The starting design was a nanobody (VHH) of 121 residues, paired with an FeS-binding protein, or possibly one domain of it, from a Chloroflexota bacterium. It had no reliably modelled position on that target. All structures and binding outcomes here were predicted by computer, not measured.

Target: MAAERVKFTFPPDLVNTPVIYNMGKEFGVVTNIRRANLSHDRGWVILEVVGTPEAVEKSLSWAREQGVRVEPVGAETPS

Starting nanobody: EVQLVESGGGLVQAGGFLRLSCELRGSTSGNYIMAWFRQAPGKEREFVAGMLMGGGEGEFVKGRFTISRDNAKSTVYLQMSSLKPEDTAIYFCARAHANYIGYPLSYYDYWGRGTQVTVSS

This is the structural model for those sequences.
Amino acid sequence: MAAERVKFTFPPDLVNTPVIYNMGKEFGVVTNIRRANLSHDRGWVILEVVGTPEAVEKSLSWAREQGVRVEPVGAETPS
Amino acid sequence: EVQLVESGGGLVQAGGFLRLSCELRGSTSGNYIMAWFRQAPGKEREFVAGMLMGGGEGEFVKGRFTISRDNAKSTVYLQMSSLKPEDTAIYFCARAHANYIGYPLSYYDYWGRGTQVTVSS
Repeated sequence: MAAERVKFTFPPDLVNTPVIYNMGKEFGVVTNIRRANLSHDRGWVILEVVGTPEAVEKSLSWAREQGVRVEPVGAETPS
Repeated sequence: EVQLVESGGGLVQAGGFLRLSCELRGSTSGNYIMAWFRQAPGKEREFVAGMLMGGGEGEFVKGRFTISRDNAKSTVYLQMSSLKPEDTAIYFCARAHANYIGYPLSYYDYWGRGTQVTVSS
């Protein structure tokens, strides 16, 4: 199992669309929302996506195809 | 079964303060959202503020009110200050599953009965 921590940035047309719910349903990943900051026509969410490495990768690629900006969030500091 | 119980509404002078409370009663697990909406006479119900509950953190604020939480009591608070007559409305508490993050009314599956806030000039 893999866990990826990512930041989703939503364009205006997706803020009111249940992208995260659909992603979990379609790809069988577990999503855990950790932080959120939403306005009426934009916003971002930091979430963890957990599943097989293949399912996680496909789910993030799908989110990008929907128009969501998907950015990795550092879960570990190098030292 | 989930129930939402609002309190703290009432009549207040313009420039005044109110603190609304909403307690979620019943079983819940994982992360969820509690939010405040309001509906003035002749207007549609509109989002005021929301809060991520459970193991996450984050707030959704529209306008000048402040939202806070007490996770142990499954309670959110709406601090209303500098109240104006146009803030007069029924204020509703609502809950959504965390995977339905946003402002649409359809995301919220449990609603309180509402508490009246009346701001006199």

Numbering runs sequentially along each chain, without an antibody scheme. Mutations were always in the nanobody, and each was made on the best design so far, the template.

## Step 1

N99D+Y100L+Y103F changed CDR3 residues that had no defined contacts yet. With these mutations, predicted affinity rose, and the variant became the template.

D99 lay against target I20 and Y21 and hydrogen-bonded to T31. L100 met target Y21, while F103 rested on target V15, L38, S39 and H40. Nonpolar side chains plausibly suited these largely hydrophobic patches, though no mutation could be credited alone.

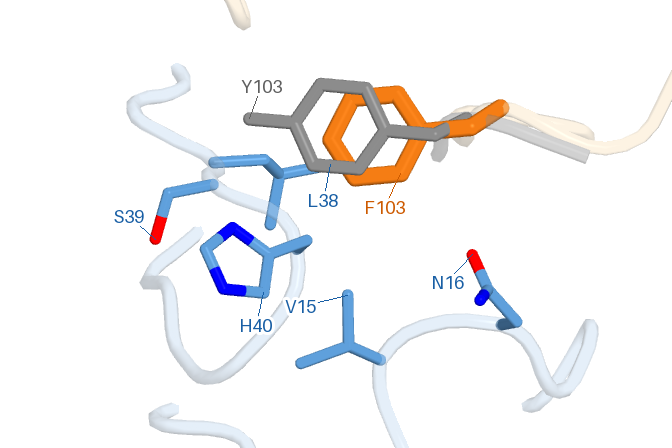
Y103F beside target V15, N16, L38, S39 and H40, with the old side chain gray, the new orange and the target blue. Here and below, any dashes link polar atoms that lie close in one sampled model; the text counts only contacts that most of the models share.

## Step 2

Y107W replaced a CDR3 tyrosine that hydrogen-bonded to the target's N16 backbone and touched P18. The variant showed stronger modelled binding and was kept.

W107 lost the hydrogen bond but spread across target N16, T17 and P18. Broader ring contact with this loop apparently outweighed the loss.

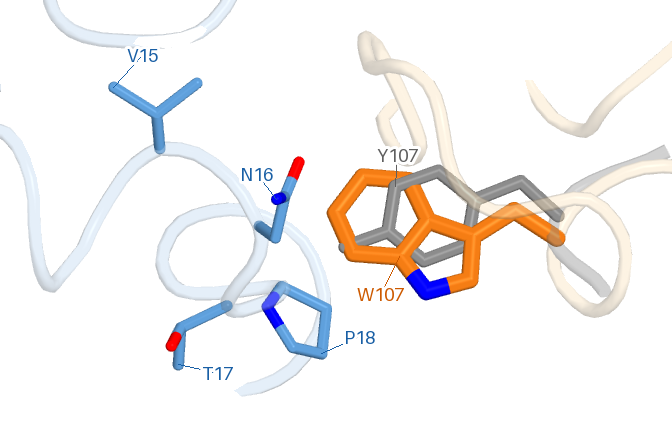
Y107W with target V15, N16, T17 and P18.

## Step 3

D99N+L100S altered D99, which contacted target I20, Y21 and T31, and L100, which leaned on Y21. The predicted association deteriorated, so the template stayed.

N99 kept those contacts and added a backbone hydrogen bond with target Y21. However, S100 only grazed that ring, and binder H97 lost it. Reduced nonpolar cover was a likely cause, though the lost charge may have contributed.

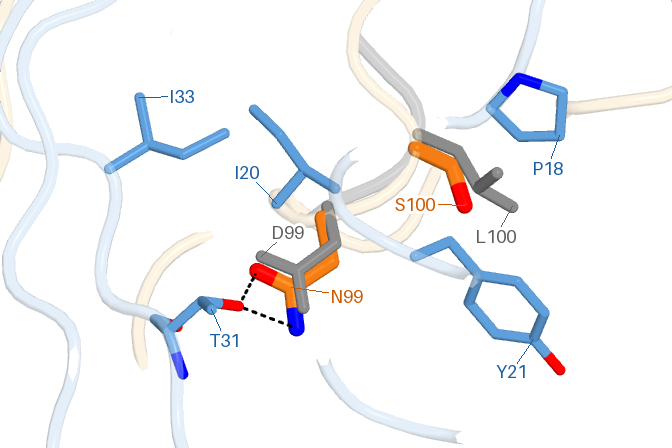
D99N+L100S with target P18, I20, Y21, T31 and I33.

## Step 4

L52M+L100Q+I101T changed CDR2's L52, on target I33, together with L100, on target Y21, and I101, on target I33 and L38. Computed affinity fell sharply, and the variant was dropped.

No dependable pose remained. Polar groups at 100 and 101 probably suited their hydrophobic partners poorly, but their effects could not be separated from L52M.

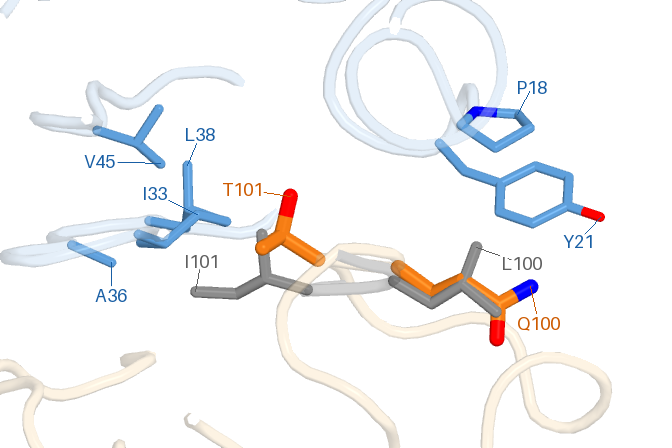
I101T and L100Q with target P18, Y21, I33, A36, L38 and V45.

## Step 5

E57Q removed the charge from a CDR2 residue whose backbone hydrogen-bonded to that of target R34. Predicted binding was on par with the template, which was retained.

Q57 merely brushed target I33, R34 and R35. Neither the charge nor that bond seemed essential.

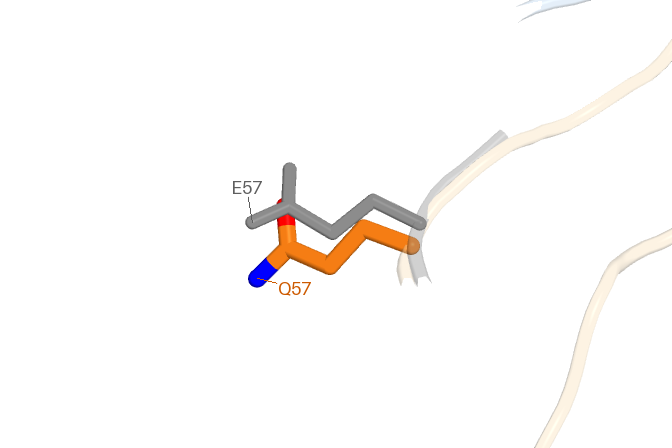
E57Q, with the old binder overlaid on the new pose and no target residue near enough to draw.

## Step 6

D99M replaced the aspartate that touched target I20 and Y21 and hydrogen-bonded to T31. The modelled association weakened, and the mutation was discarded.

M99 reached only target Y21, and binder H97 again lost that ring. Methionine could not supply the same hydrogen bond, and its length may have disturbed the loop.

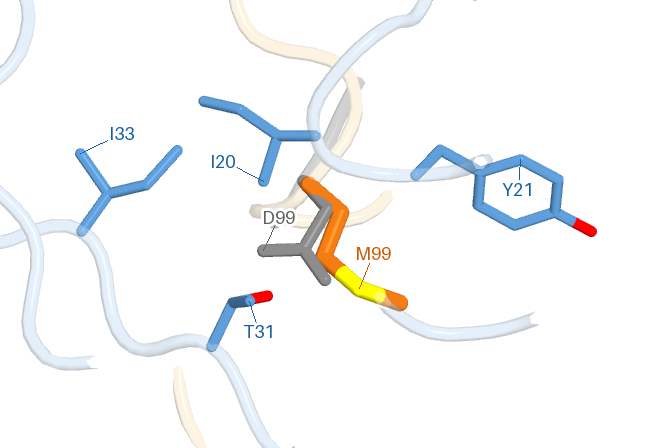
D99M with target I20, Y21, T31 and I33.

## Step 7

H97F+D99S+G102K changed CDR3's H97 and D99, both against target Y21, and G102, which skimmed target L38. Expected affinity dropped steeply, leaving the template in place.

The model no longer settled on a pose. Lysine may have crowded a turn that needed glycine, but any of the mutations could have been responsible.

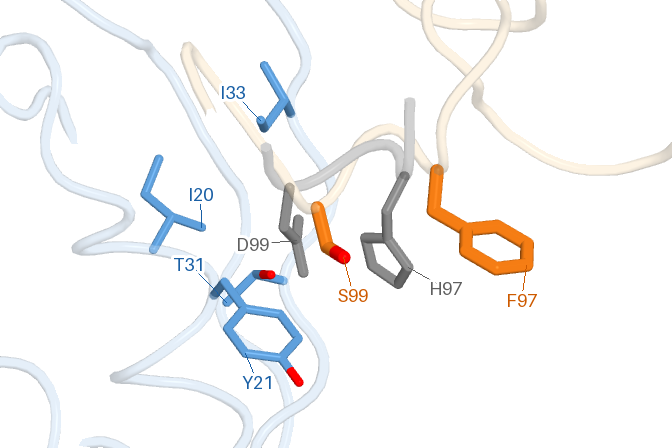
D99S and H97F with target I20, Y21, T31 and I33.

## Step 8

I101L reshaped the side chain lying on target I33 and L38. The variant's computed binding roughly matched the template's, and it was not adopted.

L101 kept both partners and also reached target A36. This patch apparently accepted either aliphatic shape.

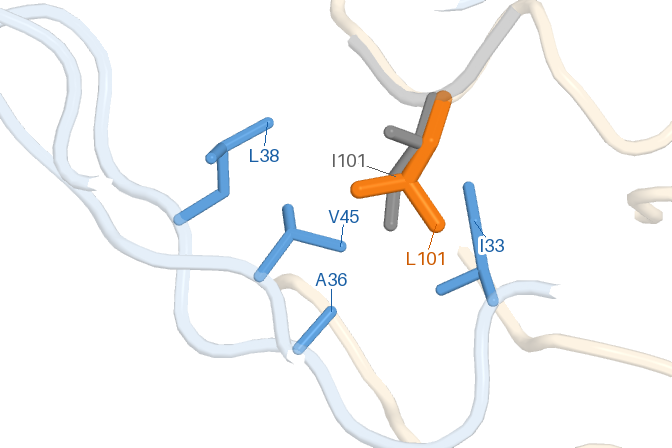
I101L with target I33, A36, L38 and V45.

## Step 9

G56D added an acidic side chain to a CDR2 glycine in light contact with target I33 and R34. The predicted association deteriorated badly, and glycine stayed.

The binder had no clear placement, despite the target arginines nearby. Close approach to this strand may have required glycine's small size or backbone freedom.

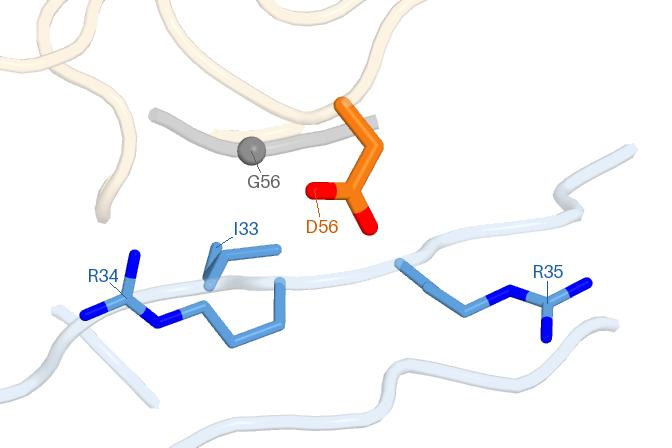
G56D overlaid on the template's pose, with target I33, R34 and R35.

## Step 10

L52E put a charge in place of the leucine resting on target I33. Modelled affinity fell heavily, so the mutation was rejected.

The pose became uncertain, probably because burying a carboxylate against isoleucine was costly. Methionine had also appeared in a poorly placed variant, so leucine's shape may have mattered too.

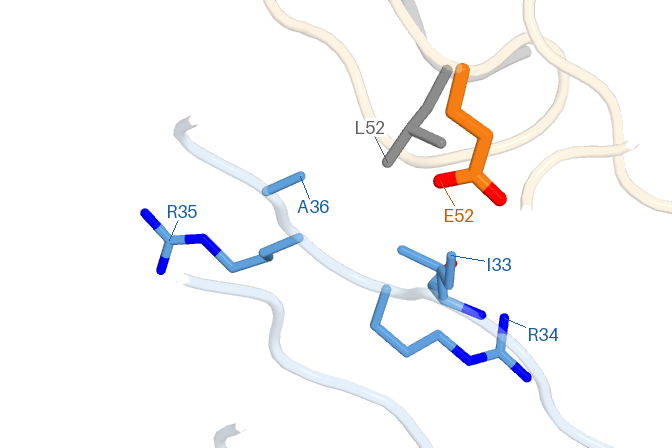
L52E overlaid on the template's pose, with target I33, R34, R35 and A36.

## Step 11

H97R exchanged the histidine bordering target Y21 for arginine. The variant was predicted to bind more strongly and became the template.

R97 also lay on target Y21, while binder D99 traded its hydrogen bond to target T31 for a backbone one with Y21. Arginine's flat, charged tip often pairs well with aromatic rings, which could explain the gain.

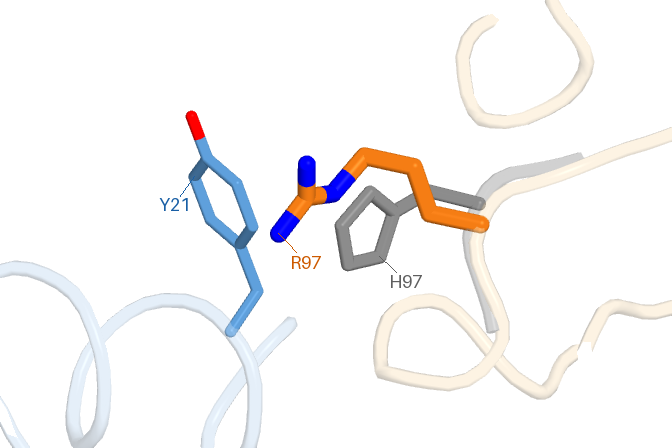
H97R with target Y21.

## Step 12

L100I+F103L+P104L altered L100, on target Y21, F103, on target V15 and L38 through H40, and P104, on target N16. The computed association worsened greatly, and the template stood.

No trustworthy pose emerged, although every replacement was hydrophobic. Side-chain shape or proline's rigidity presumably mattered.

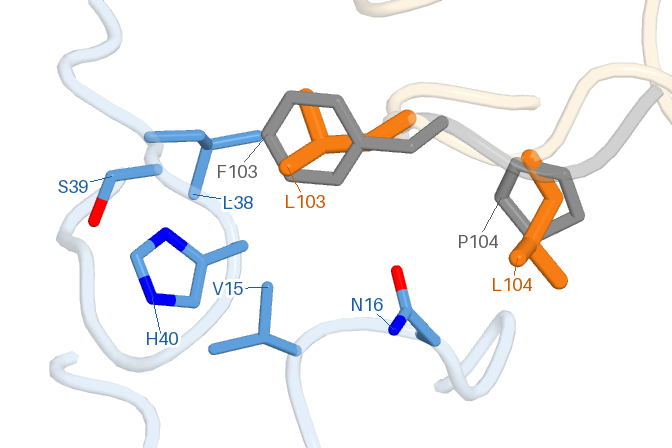
F103L and P104L with target V15, N16, L38, S39 and H40.

## Step 13

I101Q placed an amide where isoleucine met target I33 and L38. Predicted affinity fell a long way, and the variant was set aside.

Q101 retained both contacts. In the binder's framework, E59 gained a backbone hydrogen bond to target A36, F60 touched A36, and K62 left target H40. Since leucine had been tolerated, polarity in a hydrophobic patch was the likely problem.

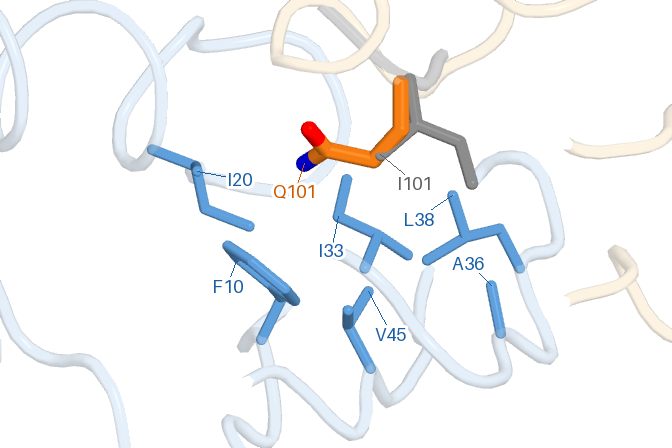
I101Q with target F10, I20, I33, A36, L38 and V45.

## Step 14

M53W+I101V enlarged a CDR2 residue with no persistent target contact and shortened the one on target I33 and L38. The variant showed much stronger modelled binding and took over as the template.

V101 kept its partners, and W53 still had no lasting contact. Binder F60 settled on target A36 and formed a backbone hydrogen bond with L38. Binder K62 left target H40, and D99 lost both target I20 and its backbone bond to Y21. The nanobody may have seated better against the strand, but neither mutation was tested alone.

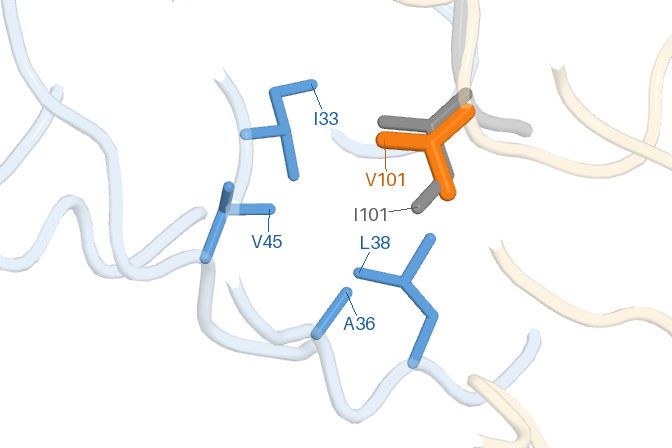
I101V with target I33, A36, L38 and V45.

## Step 15

L100I, now by itself, changed the leucine spanning target P18 and Y21. The predicted association deteriorated severely, so leucine remained.

The binder lost its defined pose. Branching nearer the backbone may have spoiled the fit, and this mutation could have sufficed to explain step 12.

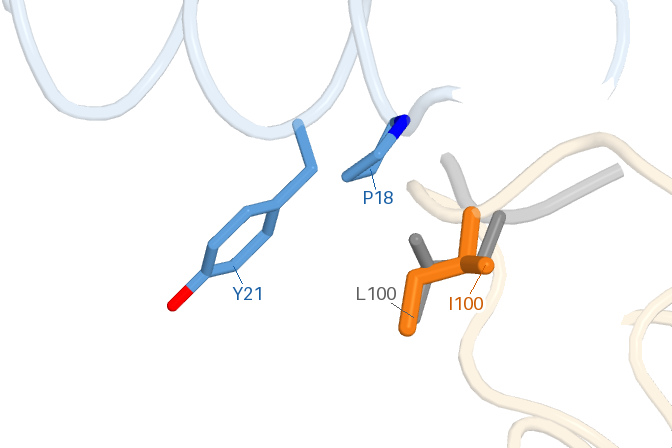
L100I with target P18 and Y21.

## Step 16

D99Q+V101I+W107Y changed D99, on target Y21, V101, on target I33 and L38, and W107, on target N16 through P18. Computed affinity fell markedly, and none was kept.

Q99 and I101 retained those contacts, while Y107 touched target P18 and hydrogen-bonded to N16's backbone. Binder R97 switched from lying on target Y21 to hydrogen-bonding with it. Losing tryptophan's coverage probably contributed, given step 2, but its share was unknown.

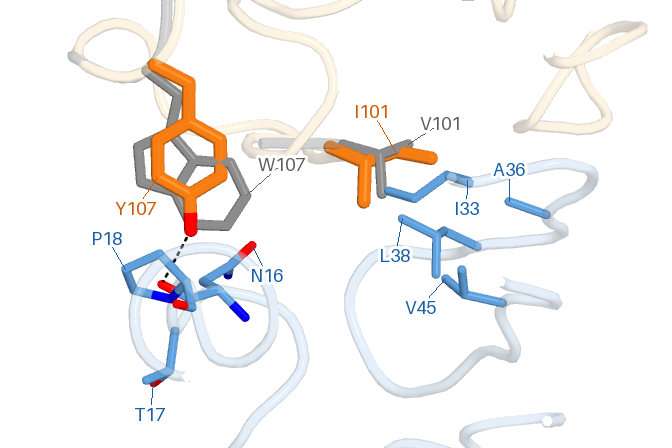
V101I and W107Y with target N16, T17, P18, I33, A36, L38 and V45.

## Step 17

A98R lengthened a CDR3 residue that had only slight contact with target I33. The variant was expected to bind far more weakly and was dropped.

R98 hydrogen-bonded to the target's I33 backbone, but binder G55 lost its backbone hydrogen bond to target R34. The added bulk may have displaced CDR2.

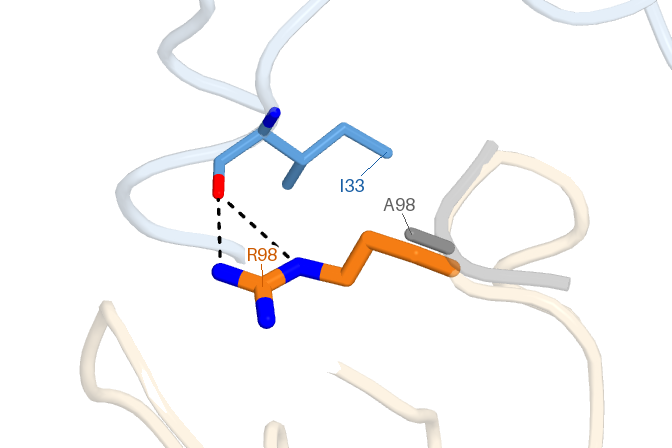
A98R with target I33.

## What the predictions favored

The best design came from step 14 and carried M53W+H97R+N99D+Y100L+I101V+Y103F+Y107W. It had a confidently modelled interface and far better predicted binding than the start.

Final nanobody: EVQLVESGGGLVQAGGFLRLSCELRGSTSGNYIMAWFRQAPGKEREFVAGMLWGGGEGEFVKGRFTISRDNAKSTVYLQMSSLKPEDTAIYFCARARADLVGFPLSWYDYWGRGTQVTVSS

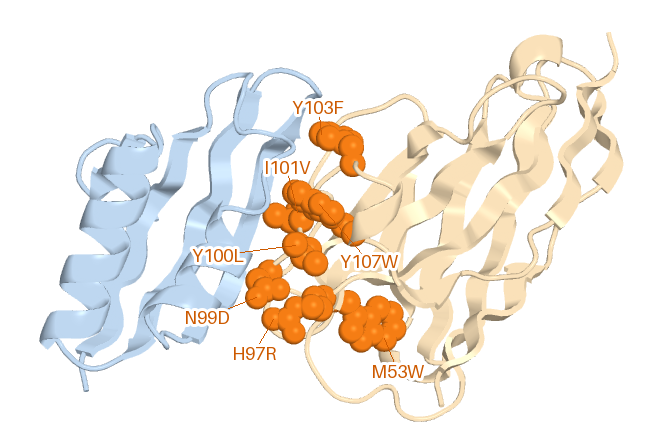
The final complex, with the target pale blue, the binder pale orange and side chains differing from the start as orange spheres.

Around the target's helical Y21, the predictions favored binder R97, D99 and specifically leucine at 100. The target's N16–P18 loop preferred tryptophan at binder 107, alongside P104, while F103 covered target V15 and L38–H40.

The target's I33–L38 stretch favored aliphatic side chains: leucine at binder 52, and valine, isoleucine or leucine at 101, with valine best when accompanied by W53. Backbone hydrogen bonds joined binder G55 and E57 to target R34, and binder F60 to target L38.

The predictions argued against charge at binder 52, an amide at 101, isoleucine at 100, methionine at 99, and larger, charged replacements for G56 or A98. New hydrogen bonds did not appear to compensate for poor nonpolar fit or crowding.